# Designing a minibinder for archaeal Rpo11

A methionine at the very start of the chain marks this site on Rpo11, a subunit of archaeal DNA-directed RNA polymerase. Beside it, a strand and neighboring helices form a long surface that a 70-residue minibinder covers with two helices.

Target sequence: MLAEIVDVKDNAIELKIREEDISILYIIQHELLKEKSVDFAGVIQKHPLTKEYQMRVVTKRKDPMEVIQDTSSSAQEYSKDVVSMIKSALKK

Starting binder: SKKEIKKFNKRFVSSFKEIMKELVKHKRKRADDDDDDDDDEDEIEDMEELLEVFDELEEELDELEDELDS

Every structure and binding outcome here is computed, and none is measured experimentally. Each variant makes substitutions in the incumbent, the best binder so far. Residues belong to the binder unless identified as the target's.

1. Problem: Does Met20→Gln/Glu43→Gln/Phe54→Tyr/Leu64→Tyr gain or lose predicted affinity? Met20 and Phe54 flank target Ser72, and Leu64 rests on target Ile86. Solution: It loses predicted affinity, so the starting design stays. Gln20 and Tyr54 add hydrogen bonds, while Tyr64 shifts to target Lys87 and Leu90. The new bonds may not repay the cost of removing water from polar groups.

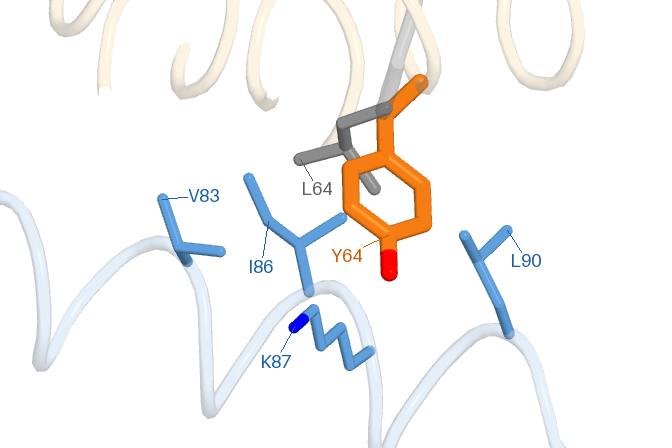
Leu64→Tyr, with the old side chain in gray, the new one in orange, and target Val83, Ile86, Lys87 and Leu90 in blue. Throughout, dashed lines are the polar contacts of just the one model drawn; the description keeps to bonds found in a majority of the models.

2. Problem: What happens to binding with Arg11→Ala/Leu23→Lys/Leu50→Ile/Leu57→Phe? In the binder's first helix, Arg11 forms a salt bridge with target Glu20, and Leu23 nestles among target Ile5, Met65 and Ile68. Solution: Predicted binding decreases sharply. No reliable bound arrangement emerges, so the new contacts are unknown. A charge in Leu23's oily surroundings is one plausible cause.

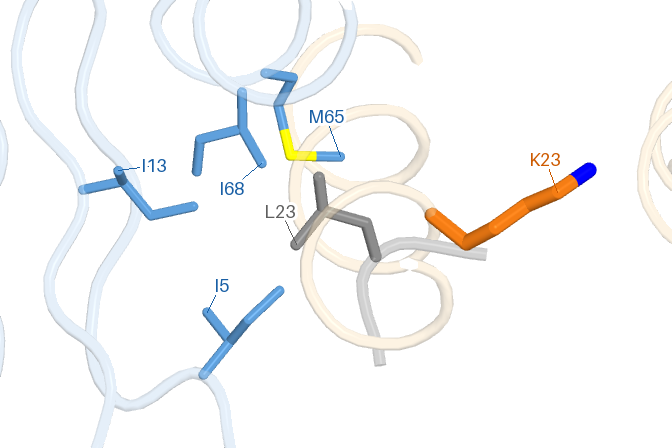
Leu23→Lys, overlaid on the incumbent's pose, with target Ile5, Ile13, Met65 and Ile68.

3. Problem: Is Lys2→Leu/Phe8→Leu/Ile19→Lys predicted to bind worse than the incumbent? Phe8 covers target Ile24 and Ile27, and Ile19 meets target Met1 and Ile28. Solution: Yes, it is expected to be far worse. Leu8 only grazes the surface, and Lys19 reaches toward target Leu15 and Ile17. Lost packing and a charge among nonpolar residues probably both hurt.

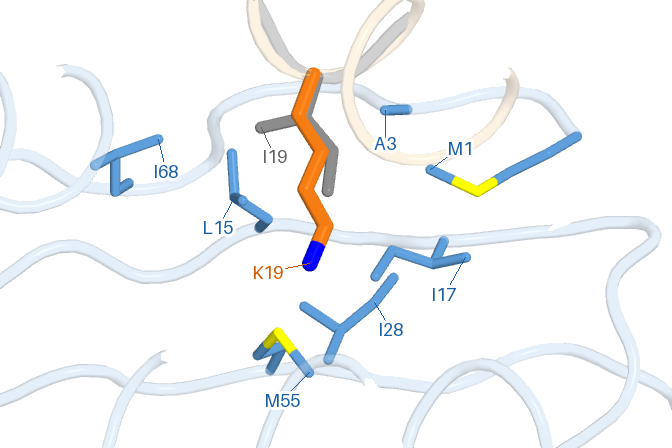
Ile19→Lys with target Met1, Leu15, Ile17 and Ile28.

4. Problem: Does Arg11→Leu/Glu22→Tyr/Phe54→Ser/Leu64→Trp strengthen or weaken the complex? Glu22 hydrogen-bonds to the target strand's backbone at Ile5, and Phe54 lies across target Ser72 and Gln76. Solution: It greatly weakens the modelled complex. The binder cannot be placed with confidence, so contacts offer no explanation, though losing both a salt bridge and the Phe54 ring could be costly.

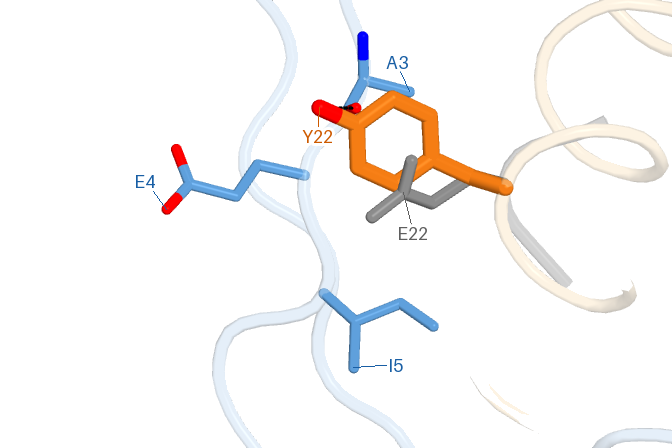
Glu22→Tyr with target Ala3, Glu4 and Ile5.

5. Problem: Is predicted binding stronger or weaker with Lys2→Val/Ile5→Val/Ile19→Phe/Leu57→Met? Ile19 touches target Met1 and Ile28, while Leu57, in the second helix, spans target Gln76, Ser79 and Lys80. Solution: The prediction is weaker. Phe19 reaches target Leu15, Met55 and Ile68, but neither it nor Phe12 now contacts target Ile28. The larger ring may disturb its neighbors' fit.

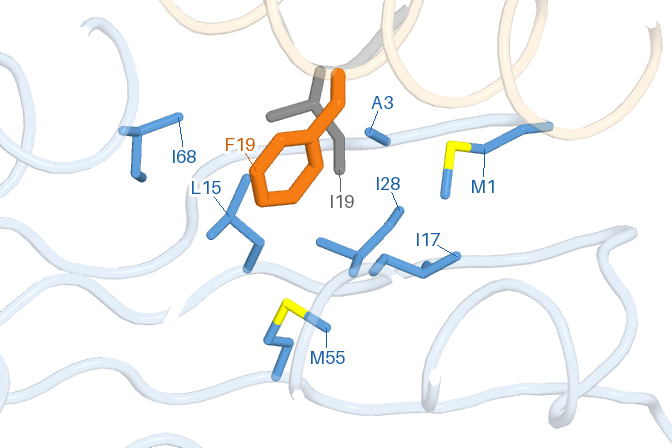
Ile19→Phe with target Met1, Leu15, Ile28, Met55 and Ile68.

6. Problem: Does Arg11→Trp/Phe12→Asp/Met20→Arg/Leu57→Met gain or lose predicted affinity? Phe12 sits among target Ile27, Ile28, Ala75 and Tyr78. Solution: It loses a great deal of predicted affinity. There is no trustworthy structure to inspect, but aspartate is a natural suspect, bringing a charge to a hydrophobic patch.

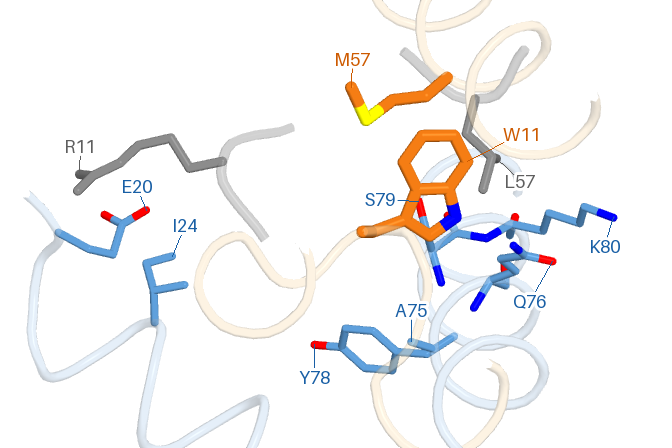
Leu57→Met and Arg11→Trp, overlaid on the incumbent's pose, with target Glu20, Ile24, Gln76, Ser79 and Lys80.

7. Problem: How does binding respond to Phe12→Val/Leu23→Tyr/His26→Lys/Glu43→Asn? Phe12 occupies that same patch, while Leu23 and His26 share target Ile5 and Met65. Solution: Computed binding decreases steeply. Val12 retains only target Ile27, Tyr23 loses target Ile68, and Lys26 gives up target Val8 and Met65 while gaining a backbone hydrogen bond. Thinner packing in two regions at once may be responsible.

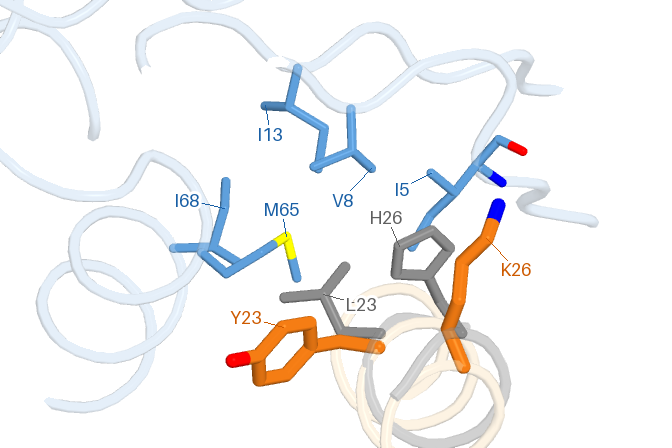
Leu23→Tyr and His26→Lys with target Ile5, Val8, Met65 and Ile68.

8. Problem: Is Arg11→Tyr/Ile19→Val/Leu68→Lys expected to bind worse than the incumbent? The original residues contact target Glu20, Ile28 and Leu90, respectively. Solution: Yes, the prediction is worse. Lys68 still touches target Leu90, but Tyr11 cannot form the salt bridge, and Val19 merely brushes the target. Valine may be too short for this space.

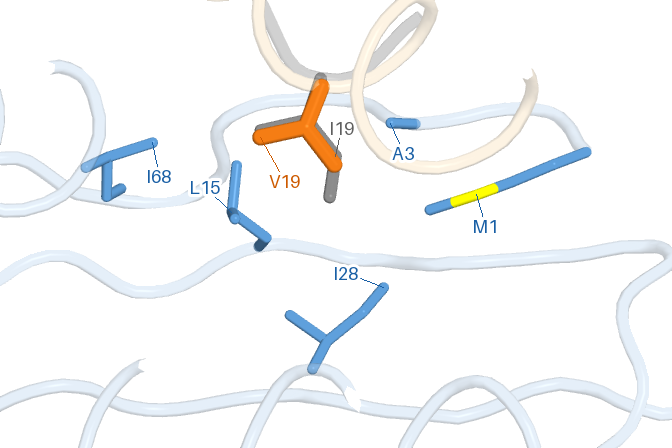
Ile19→Val with target Met1, Ala3, Leu15, Ile28 and Ile68.

9. Problem: Does Asn9→Phe/Glu22→Asn/Phe54→Tyr strengthen or weaken the complex? Asn9 hydrogen-bonds to target Ser79, and Glu22 lies along target Ala3, Glu4 and Ile5. Solution: It weakens the predicted complex. Phe9 adds contact with target Tyr78, Tyr54 bonds to target Ser72, and Asn22 reaches only target Ala3. Reduced coverage of the strand or a poorly fitting ring could outweigh the additions.

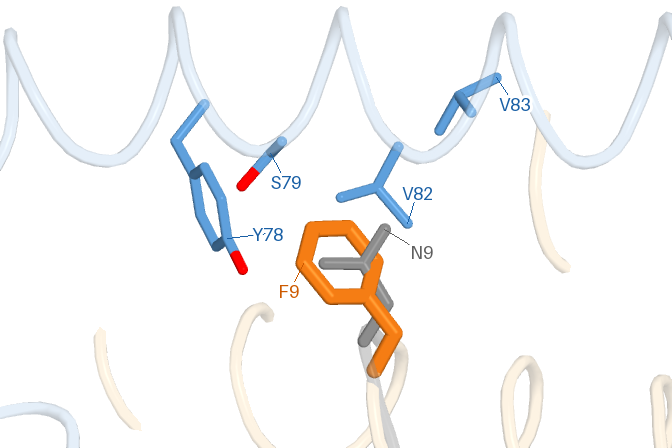
Asn9→Phe with target Tyr78, Ser79, Val82 and Val83.

10. Problem: Which word fits binding by Asn9→Leu/Phe16→Leu/Leu23→Phe/Leu57→Asn, stronger or weaker? Phe16 contacts target Ile28, Thr71, Ser72 and Ala75, between the patches held by Leu23 and Leu57. Solution: Weaker, as modelled. Leu16 and Asn57 cover less of the target, while Phe23 extends to target Ile13. Ile19 and His26 also lose contacts, perhaps because the ring between them crowds the interface.

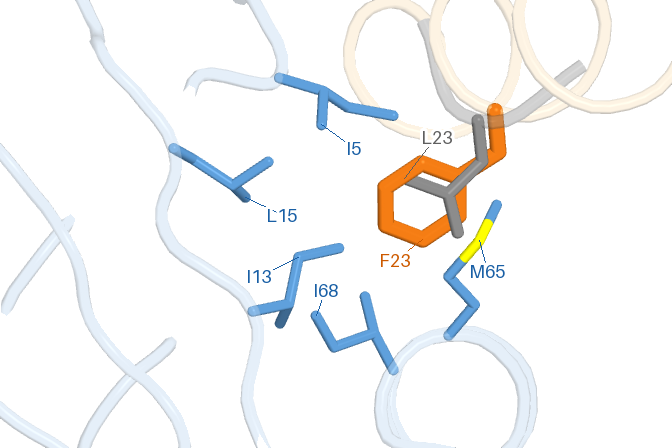
Leu23→Phe with target Ile5, Ile13, Met65 and Ile68.

11. Problem: Does Phe16→Tyr/Leu57→Lys/Glu60→Asp gain or lose predicted affinity? All three positions touch the target's long final helix, where Glu60 pairs with target Lys87. Solution: It suffers a large predicted loss. Tyr16 keeps its packing and bonds to target Thr71, but Lys57 scarcely makes contact and Asp60 has no lasting partner. This suggests a loosened grip by the binder's second helix.

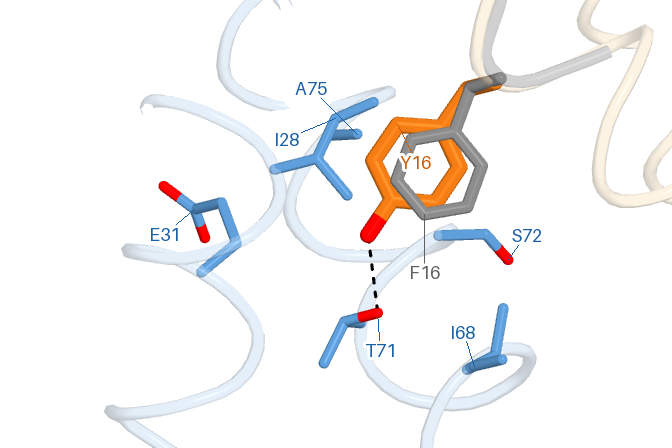
Phe16→Tyr with target Ile28, Thr71, Ser72 and Ala75.

12. Problem: What happens to binding after Phe12→Leu/His26→Tyr/Val53→Lys? Phe12 fills the patch around target Ile27, His26 meets target Ile5, Val8 and Met65, and Val53 touches target Gln76. Solution: Predicted binding increases, and this variant becomes the incumbent. Leu12 retains only target Ile27, while Tyr26 and Lys53 keep their predecessors' partners. Glu60 gains a salt bridge to target Lys80. That pairing and tyrosine's broader ring may help, but no substitution is tested alone.

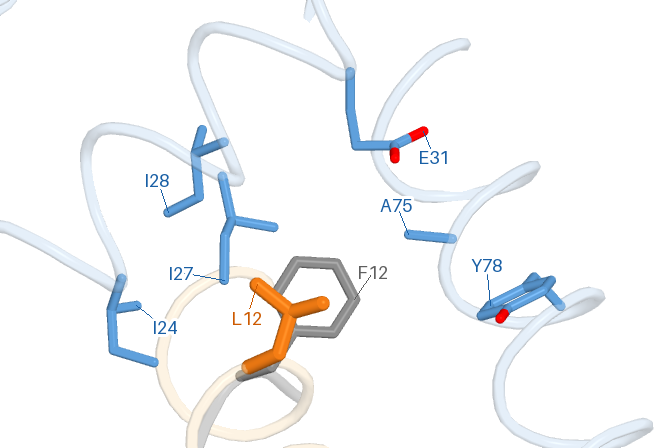
Phe12→Leu with target Ile27, Ile28, Ala75 and Tyr78.

13. Problem: Is Phe8→Tyr/Asn9→Leu/Arg11→Lys/Ser15→Ala predicted to bind worse than the new incumbent? Phe8 touches target Ile24, Asn9 bonds to target Ser79, and Arg11 and Ser15 both engage target Glu20. Solution: No, it is predicted to be better, and all four substitutions carry forward. Tyr8, Leu9 and Ala15 pick up target Ile27, Val82 and Ile28, respectively. Lys11 keeps a salt bridge to target Asp21 and bonds to target Ser23. Added nonpolar packing may more than offset the lost polar contacts.

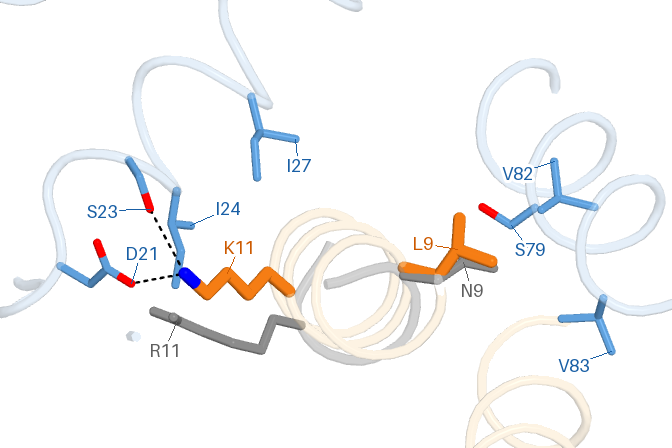
Arg11→Lys and Asn9→Leu with target Asp21, Ser23, Ser79 and Val82.

14. Problem: Does Lys2→Glu/Ile5→Trp/Leu9→Tyr/Met20→Leu strengthen or weaken the complex? Lys2 and Ile5 rest on target Ile86, Leu9 on target Ser79 and Val82, and Met20 on target Gln69 and Ser72. Solution: It weakens the computed complex. Tyr9 adds target Tyr78, but Glu2 disengages, Trp5 hardly touches, and Leu20 loses target Gln69. The start of the binder's first helix is probably less well seated.

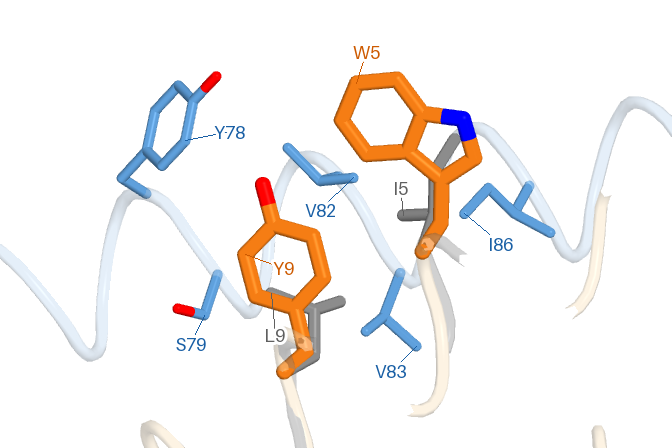
Leu9→Tyr and Ile5→Trp with target Tyr78, Ser79, Val82 and Ile86.

15. Problem: Is binding stronger or weaker with Ile5→Thr/Tyr8→Ile/Phe16→Leu/Glu22→Val? Tyr8 touches target Ile27, Phe16 bridges two target helices, and Glu22 bonds to the target strand. Solution: Neither; predicted binding is about equal, and the incumbent stays. Ile8 and Leu16 make less contact, while Val22 still covers the strand without the hydrogen bond. A new salt bridge from Lys27 to target Asp63 may compensate.

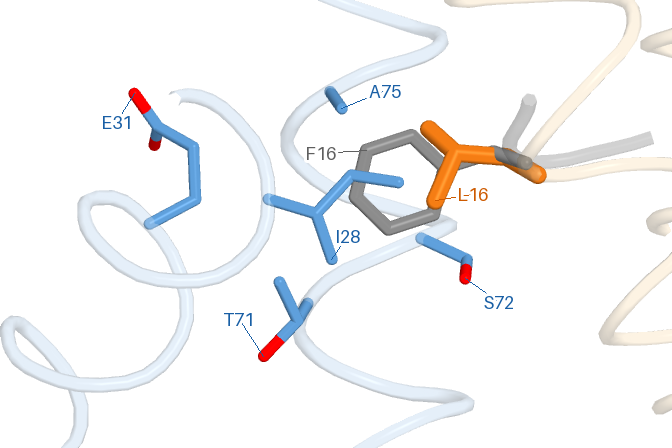
Phe16→Leu with target Ile28, Glu31, Thr71, Ser72 and Ala75.

16. Problem: Does Phe16→Thr/Glu22→Ile/Tyr26→Arg/Glu67→Trp gain or lose predicted affinity? Phe16 reaches from target Ile28 to target Ala75, Glu22 and Tyr26 line the target strand, and Glu67 skims target Leu90. Solution: It loses predicted affinity. Ile22 and Arg26 preserve their packing partners, but Thr16 keeps only target Ser72, and Trp67 finds no stable contact. Threonine is probably too small to bridge the helices.

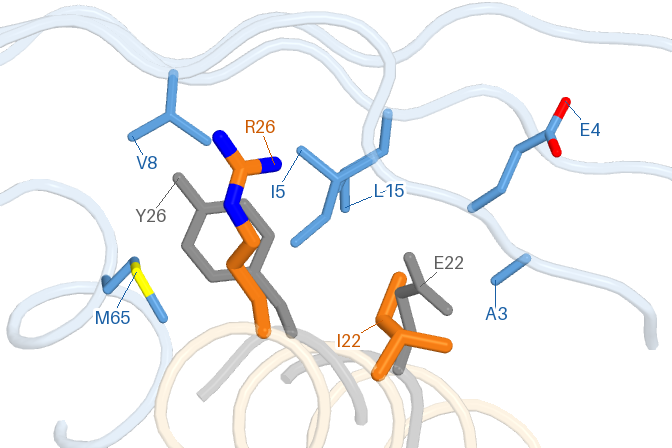
Glu22→Ile and Tyr26→Arg with target Ala3, Glu4, Ile5, Val8 and Met65.

The best predicted binder overall is variant 13, which carries Phe8→Tyr/Asn9→Leu/Arg11→Lys/Phe12→Leu/Ser15→Ala/His26→Tyr/Val53→Lys relative to the start and has a confidently modelled interface.

Final sequence: SKKEIKKYLKKLVSAFKEIMKELVKYKRKRADDDDDDDDDEDEIEDMEELLEKFDELEEELDELEDELDS

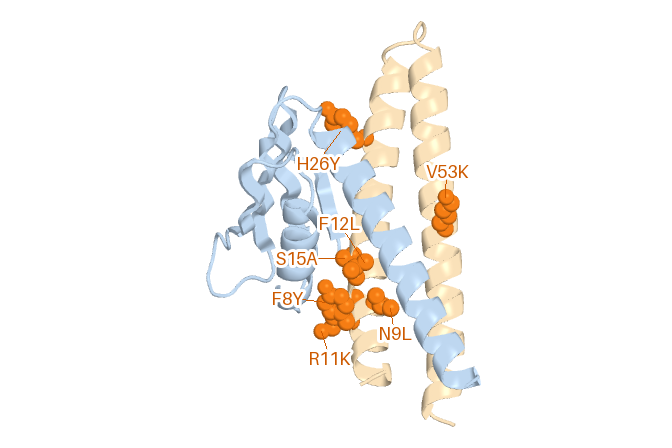
The final complex, with the target in pale blue, the binder in pale orange, and side chains that differ from the start as orange spheres.

The predictions favor a hydrophobic stripe along the binder's first helix: Leu9, Leu12, a small Ala15, Phe16, Ile19, Met20 and Leu23, followed by Tyr26 against target Ile5, Val8 and Met65. Leucine can be tolerated at position 16, and position 22 seems to need coverage of the target strand more than a hydrogen bond. On the second helix, Phe54, Leu57 and Leu64 supply nonpolar packing. Charges fit where they have partners, as Lys11 does with target Asp21, and Glu60 with target Lys80 and Lys87.

Because the substitutions come in groups, rules for single positions remain inferences. Still, the predictions argue against charges at binder positions 12, 19, 23 and 57, aromatic rings at 9, 19 and 23, and small polar side chains at 16 and 54. They favor nonpolar side chains sized to fit each patch over extra bulk or extra hydrogen bonds.